# Side-chain replacements in a minibinder against lichenan-specific phosphotransferase enzyme IIA

The target was the lichenan-specific phosphotransferase enzyme IIA component, part of a bacterial sugar uptake system.

Target sequence: MMTTAEQIPFQLILNSGNARSFAMEALQFAKQGKMAEADEAMAKAKEAINEAHHFQTELIQSEARGEKTEISVLLIHAQDHLMNAITVKELAAEFIDLYKKLEAKGE

The site was largely helical, combining nonpolar side chains with polar and charged ones. An 88-residue minibinder met it through helix 2, helix 3 and the loop between them.

Starting binder sequence: SQAEKDALIDKYAKEIIRLLKRKAKTASKEDAKKYRARAKILEEGGPQVKPANTRDGKKGYVEFIILFALLAGDQRLARKATRLFNAL

Here is the predicted structure of the unmutated complex.
């Protein structure tokens, strides 16, 4: 039971890392004017965040069943990675919209 | 190079997995379960099992190599994996 305590943090960190990287990749494509590639990378970022959310939901469902999750530094660290990835994705989306507007206006 | 970094990820993952399995053979019943579970996490979640992961995904995986090396008492492997983490 205590050894399974690392599995959800592992999945949160792994999927959040992928999401953050895809969001940053999308931003780089938009800076290059490659808007289709930017949208594709953002879709991958969304998918990675959705995967991380499934593991987060597992924790909440376990708690709803009366099974207490031990709070650890590792779990807190993993939650920070998830929140940071979500924030980066949201900001990348706003910057991509801005680059699209700039390209449409003739730079 | 990225190929060299990917090879090091695989090498250090195999190194810690082997150590964890070795420790499981001589540990108490409860501790052996911990060592086996950690080895299984790395075996099933690593880039060698899945298509190539992203930069930040690989950093997250290496972070767990570092953690498991520290928990297993292998300071040398933890230092090597930390240098790899910083180079990614």
């Amino acid at each position: 039971m205590m050894t399974t305590a690392e599995q959800i943090p592992f999945q949160l960190i792994l999927n959040s890392g992928n999401a953050r990287s895809f969001a940053m990749e999308a931003l780089q494509f938009a800076k290059q004017g490659k808007m289709a590639e930017a949208d594709e990378a953002m879709a991958k970022a969304k998918e990675a965040i959705n995967e991380a959310h499934h593991f987060q939901t597992e924790l909440i469902q376990s708690e709803a069943r009366g099974e207490k999750t031990e709070i650890s530094v590792l779990l807190i660290h993993a939650q920070d990675h998830l929140m940071n990835a979500i924030t980066v994705k949201e900001l990348a989306a706003e910057f991509i919209d801005l680059y699209k507007k700039l390209e449409a206006k003739g730079e | 190079s990225q190929a060299e970094k990917d090879a090091l990820i695989d090498k250090y993952a195999k190194e810690i997995i082997r150590l964890l399995k070795r420790k499981a053979k001589t540990a108490s019943k409860e501790d052996a379960k911990k060592y086996r579970a950690r080895a299984k996490i790395l075996e099933e979640g690593g880039p060698q099992v899945k298509p190539a992961n992203t930069r930040d995904g690989k950093k997250g995986y290496v972070e767990f190599i570092i953690l498991f090396a520290l928990l297993a008492g292998d300071q040398r492997l933890a230092r090597k994996a930390t240098r790899l983490f910083n180079a990614l």

All complexes were modelled, and the outcomes drawn from them were predictions rather than measurements. Each mutant carried one replacement in the binder and was compared with the best design so far, from which it was made.

## Helix 3 opposite target F10 and H77

F64I replaced a ring that rested against target P9, F10, I13 and L74. Predicted affinity fell sharply. The mutant could not be placed reliably on the target, suggesting that the shorter, branched isoleucine could not fill the space among these residues.

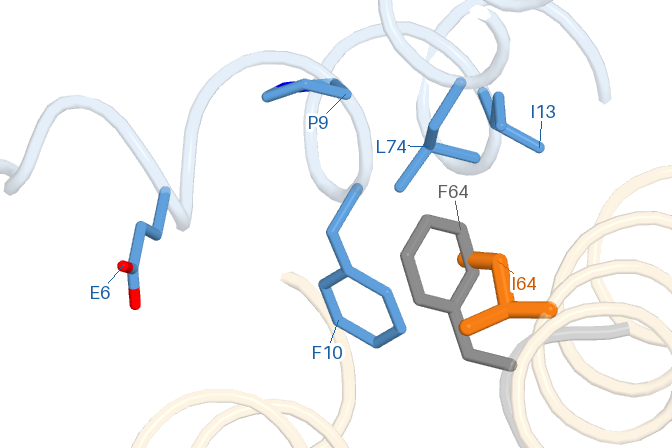
F64I with target E6, P9, F10, I13 and L74, showing the old side chain in gray, the new one in orange and target residues in blue. The close-ups each come from a single predicted structure, whose polar contacts are dashed; the discussion ignores those that don't recur across predictions.

E63Q removed the charge from a glutamate hydrogen-bonded to target H77. The mutant underperformed in silico. Glutamine kept the bond, so the carboxylate was probably a better partner for this histidine than a neutral amide.

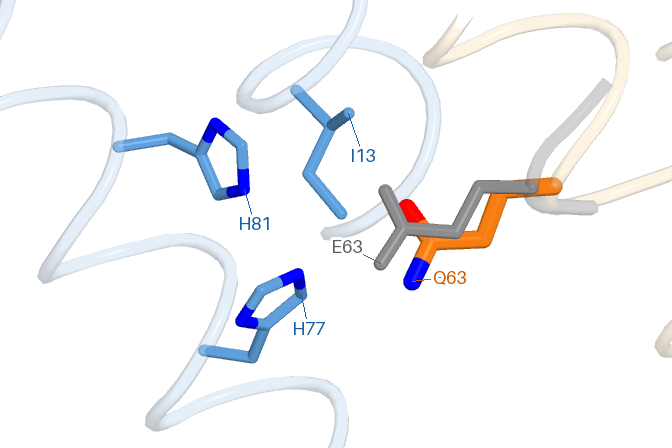
E63Q with target I13, H77 and H81.

F64Y added a hydroxyl to the ring lying among target P9, F10, I13 and L74. This was predicted to be damaging. Tyrosine hydrogen-bonded to the backbone of target E6 and F10 and still met F10 and L74, but lost P9 and I13, while binder F68 lost target E6. Accommodating the hydroxyl apparently cost nonpolar packing.

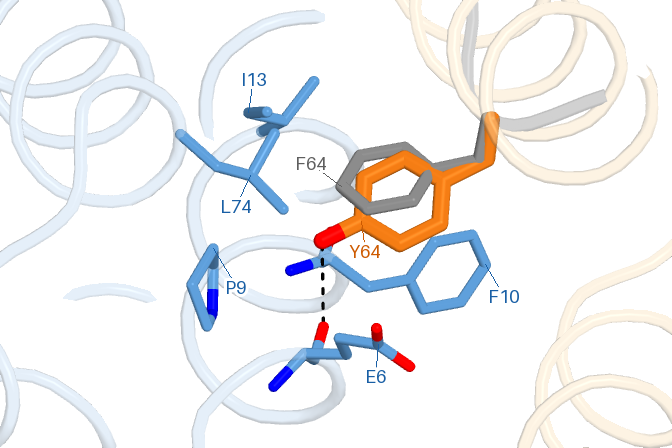
F64Y with target E6, P9, F10, I13 and L74.

## The loop and its flanking helices

R55N, early in helix 3, removed a positive charge lying near target R20, itself positive. Predicted affinity fell. Asparagine only grazed target S21, and the contacts did not explain why relieving an apparent repulsion was unfavorable.

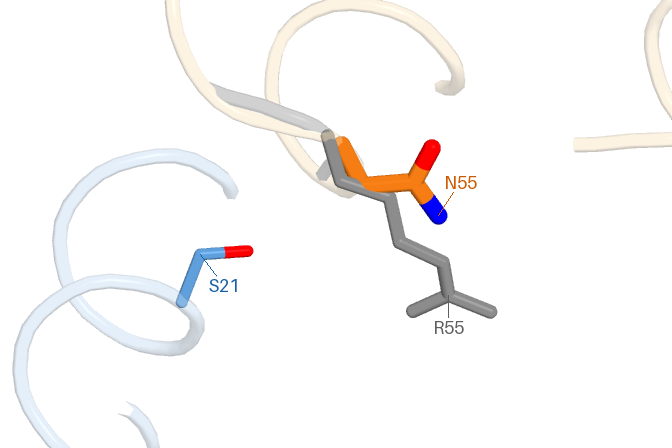
R55N beside target S21.

In helix 2, G45V added a side chain where glycine had only brushed target F10 and L14. The replacement was predicted to be damaging. Valine and binder L42 both gained packing against target F10, and binder Q48 against target L14. The extra contacts did not account for the loss, though valine may have strained the local fit.

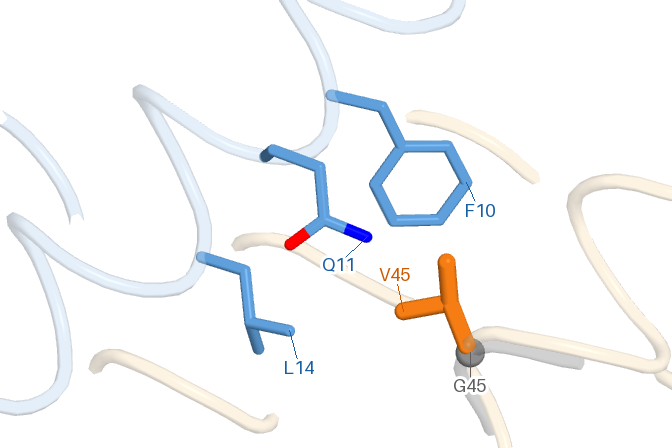
G45V with target F10, Q11 and L14.

T54I altered a loop threonine that hydrogen-bonded to target N18 and lay against N18, S21 and F22. In silico, this mutant underperformed. Isoleucine preserved the packing but not the hydrogen bond, a likely cause of the decline. Binder Q48 also gained contact with target L14, and binder R55 a backbone hydrogen bond to target S21, while binder D56 lost its packing against that serine.

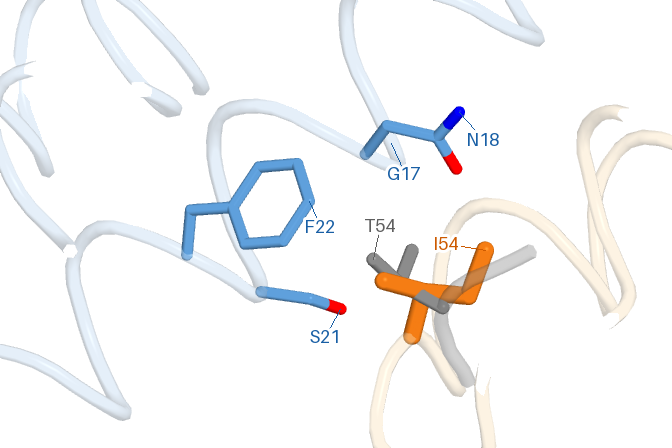
T54I with target G17, N18, S21 and F22.

## Along helix 3

L71K put lysine in place of a leucine with no persistent target contact. Predicted affinity rose, and the mutant became the best design so far. K71 formed a salt bridge with target E6, so the gain plausibly came from offering this acidic residue another positive partner.

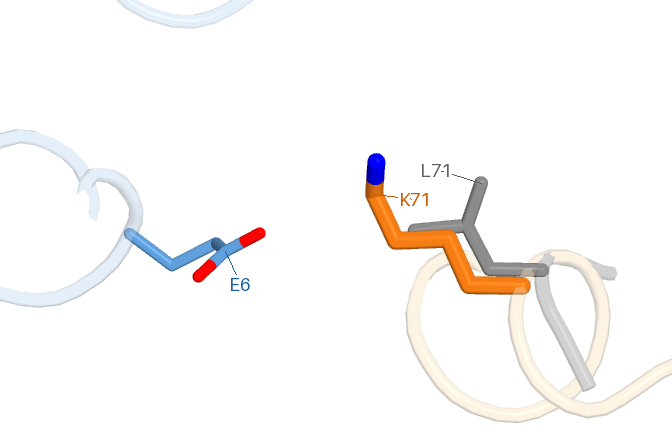
L71K beside target E6.

Y61Q exchanged a tyrosine lying against target F10 for glutamine. It was predicted to be severely damaging. No dependable arrangement of the complex emerged, consistent with an important role for the contact between the two rings.

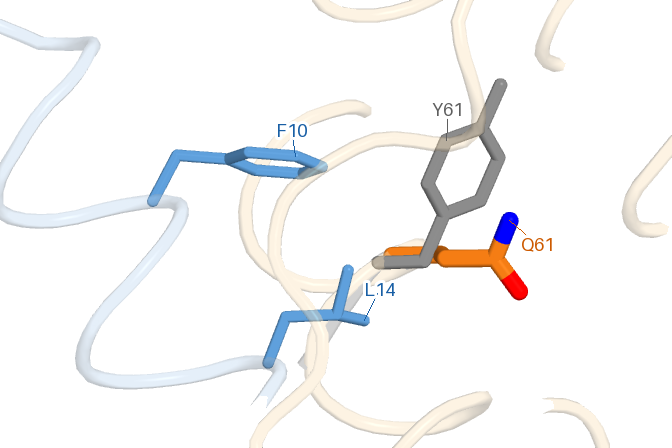
Y61Q laid onto the earlier design's pose, with target F10 and L14.

E63L introduced a nonpolar side chain where glutamate leaned on target H77 and hydrogen-bonded to it. The mutant underperformed in silico by a wide margin. Leucine made only glancing contact with target I13 and H77, probably too little to offset the lost bond and packing.

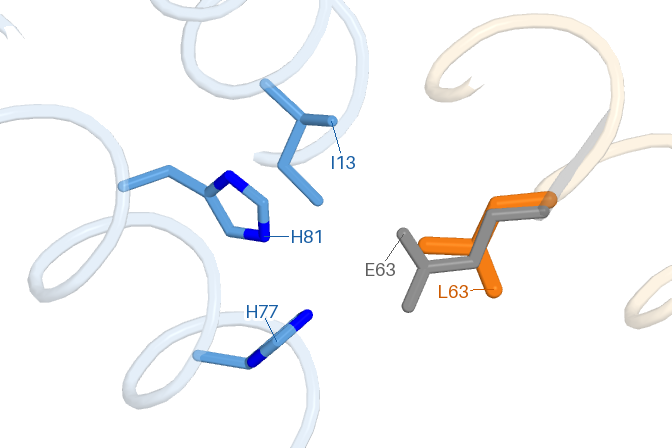
E63L with target I13, H77 and H81.

L70E placed a negative charge where leucine had no lasting contact with the target. This was predicted to be advantageous and was carried forward with L71K. Glutamate made no lasting contact either, leaving the gain unexplained at the interface; a charged residue may simply have suited a position open to solvent.

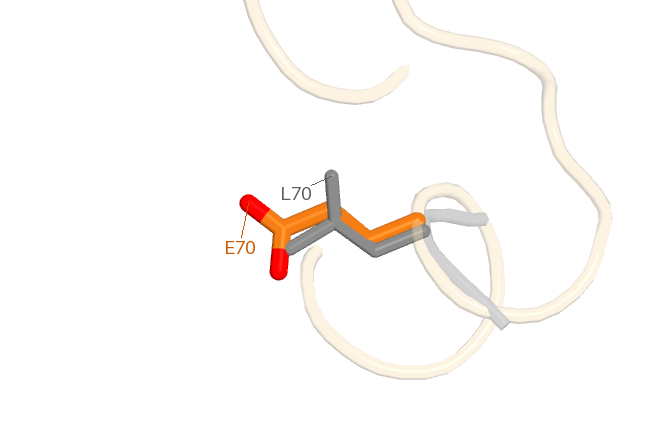
L70E, with no target residue near enough to draw.

## Helices 2 and 3 across the site

A37S added a hydroxyl to a helix 2 alanine resting on target T4. The replacement was predicted to be tolerated, with little change, and was not kept. Serine retained the contact and added a hydrogen bond to T4, which perhaps only repaid the bonds to water that it displaced.

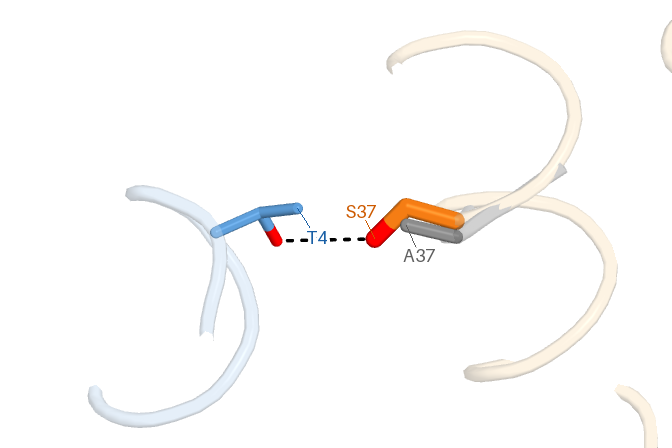
A37S beside target T4.

E63M substituted methionine for the glutamate that touched and hydrogen-bonded to target H77. Predicted affinity fell. Methionine still lay against the histidine but formed no hydrogen bond. Taken with the glutamine and leucine mutants, this suggested that neither packing nor a neutral bond could stand in for the carboxylate.

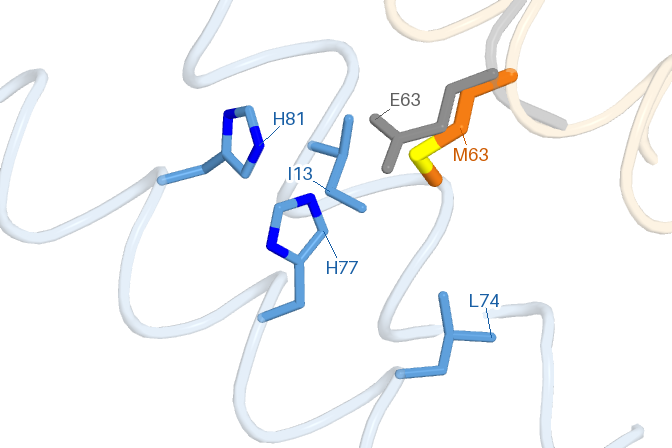
E63M with target I13, L74, H77 and H81.

Q48H changed a helix 2 glutamine that had no consistent target partner. Predicted affinity was essentially unchanged, and glutamine was retained. Histidine only skimmed target F55, presumably too lightly to matter.

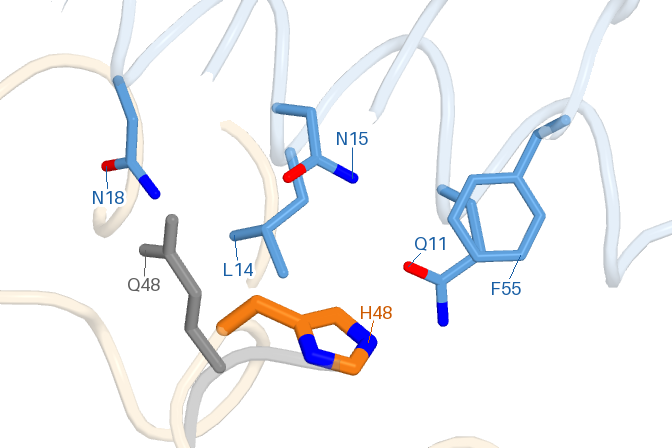
Q48H with target Q11, L14, N15, N18 and F55.

I41K brought a positive charge to a helix 2 position where isoleucine nestled against target E6, Q7 and F10. The mutant was predicted to be highly damaging. Lysine still reached Q7 and F10 but lost E6 instead of pairing with it, and binder A37 lost target T4. The position probably needed a compact nonpolar group despite the nearby acid.

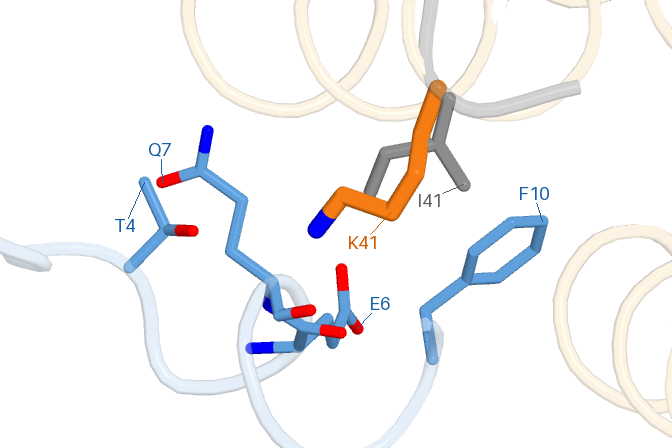
I41K with target T4, E6, Q7 and F10.

Y61Q was made again, now alongside L70E, removing the ring that met target F10. It underperformed the best design so far in silico. This time the complex could be modelled, and glutamine scarcely reached F10, supporting the inference that aromatic packing mattered here.

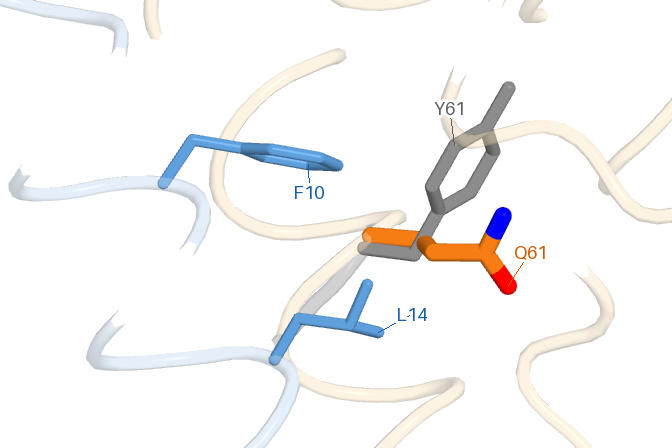
Y61Q with target F10 and L14.

G60I added bulk to helix 3 where glycine lightly touched target I13. Predicted affinity fell steeply. The mutant had no reliable placement, possibly because the helix approached the target too closely to admit isoleucine.

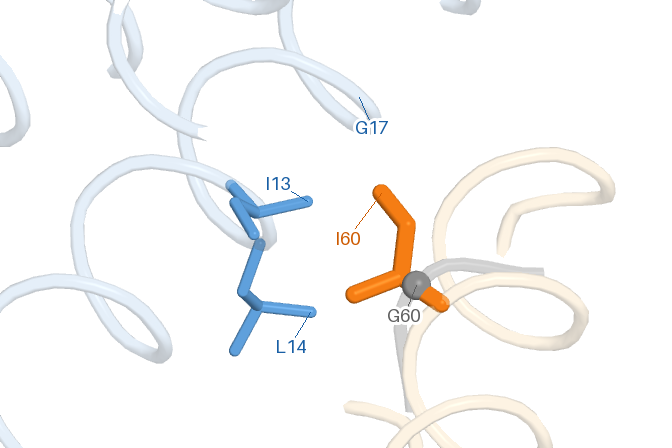
G60I with target I13, L14 and G17.

P47E replaced a helix 2 proline that made no sustained target contact. The mutant strongly outperformed the best design so far in silico and was kept. Glutamate made no sustained contact itself, but binder Q48 now hydrogen-bonded to target Q11, and binder Q48 and V49 settled against target L14. Proline restricts the backbone and lacks an amide hydrogen, so its removal may have let these neighbors align with the target.

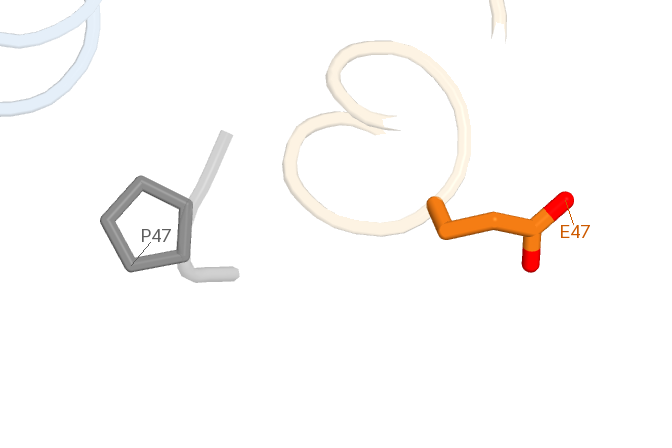
P47E with the old binder laid onto the new pose and no target residue near enough to draw.

## The whole interface

The best design overall combined P47E, L70E and L71K. It far outperformed the starting binder in silico, and its interface was modelled with confidence.

Final binder sequence: SQAEKDALIDKYAKEIIRLLKRKAKTASKEDAKKYRARAKILEEGGEQVKPANTRDGKKGYVEFIILFAEKAGDQRLARKATRLFNAL

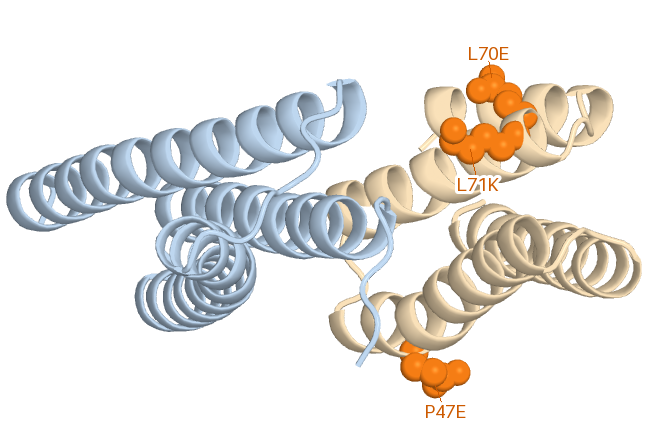
The final complex, with the target in pale blue, the binder in pale orange and side chains differing from the start as orange spheres.

The predictions favored a nonpolar core around target F10, built from isoleucine at binder position 41, an aromatic ring at 61 and phenylalanine at 64. Binder F64 also covered target P9, I13 and L74, sharing L74 with binder L67. Around this core, they favored glutamate at binder 63 for target H77 and a hydrogen-bonding threonine at binder 54 for target N18. Salt bridges from binder R38 to target E6 and binder D56 to target R20 persisted, although neither was tested by replacement.

The predicted gains came from binder positions that initially lacked stable contacts: glutamate at 47, which brought its neighbors onto target Q11 and L14, glutamate at 70 and lysine at 71. The lysine's salt bridge to target E6 was not among the final contacts, so its lasting role was uncertain. In the binder, the predictions argued against branched side chains at G45 and G60, a charge at 41, asparagine for R55, loss of the ring at 61 or 64, a hydroxyl on F64 and a neutral residue at 63.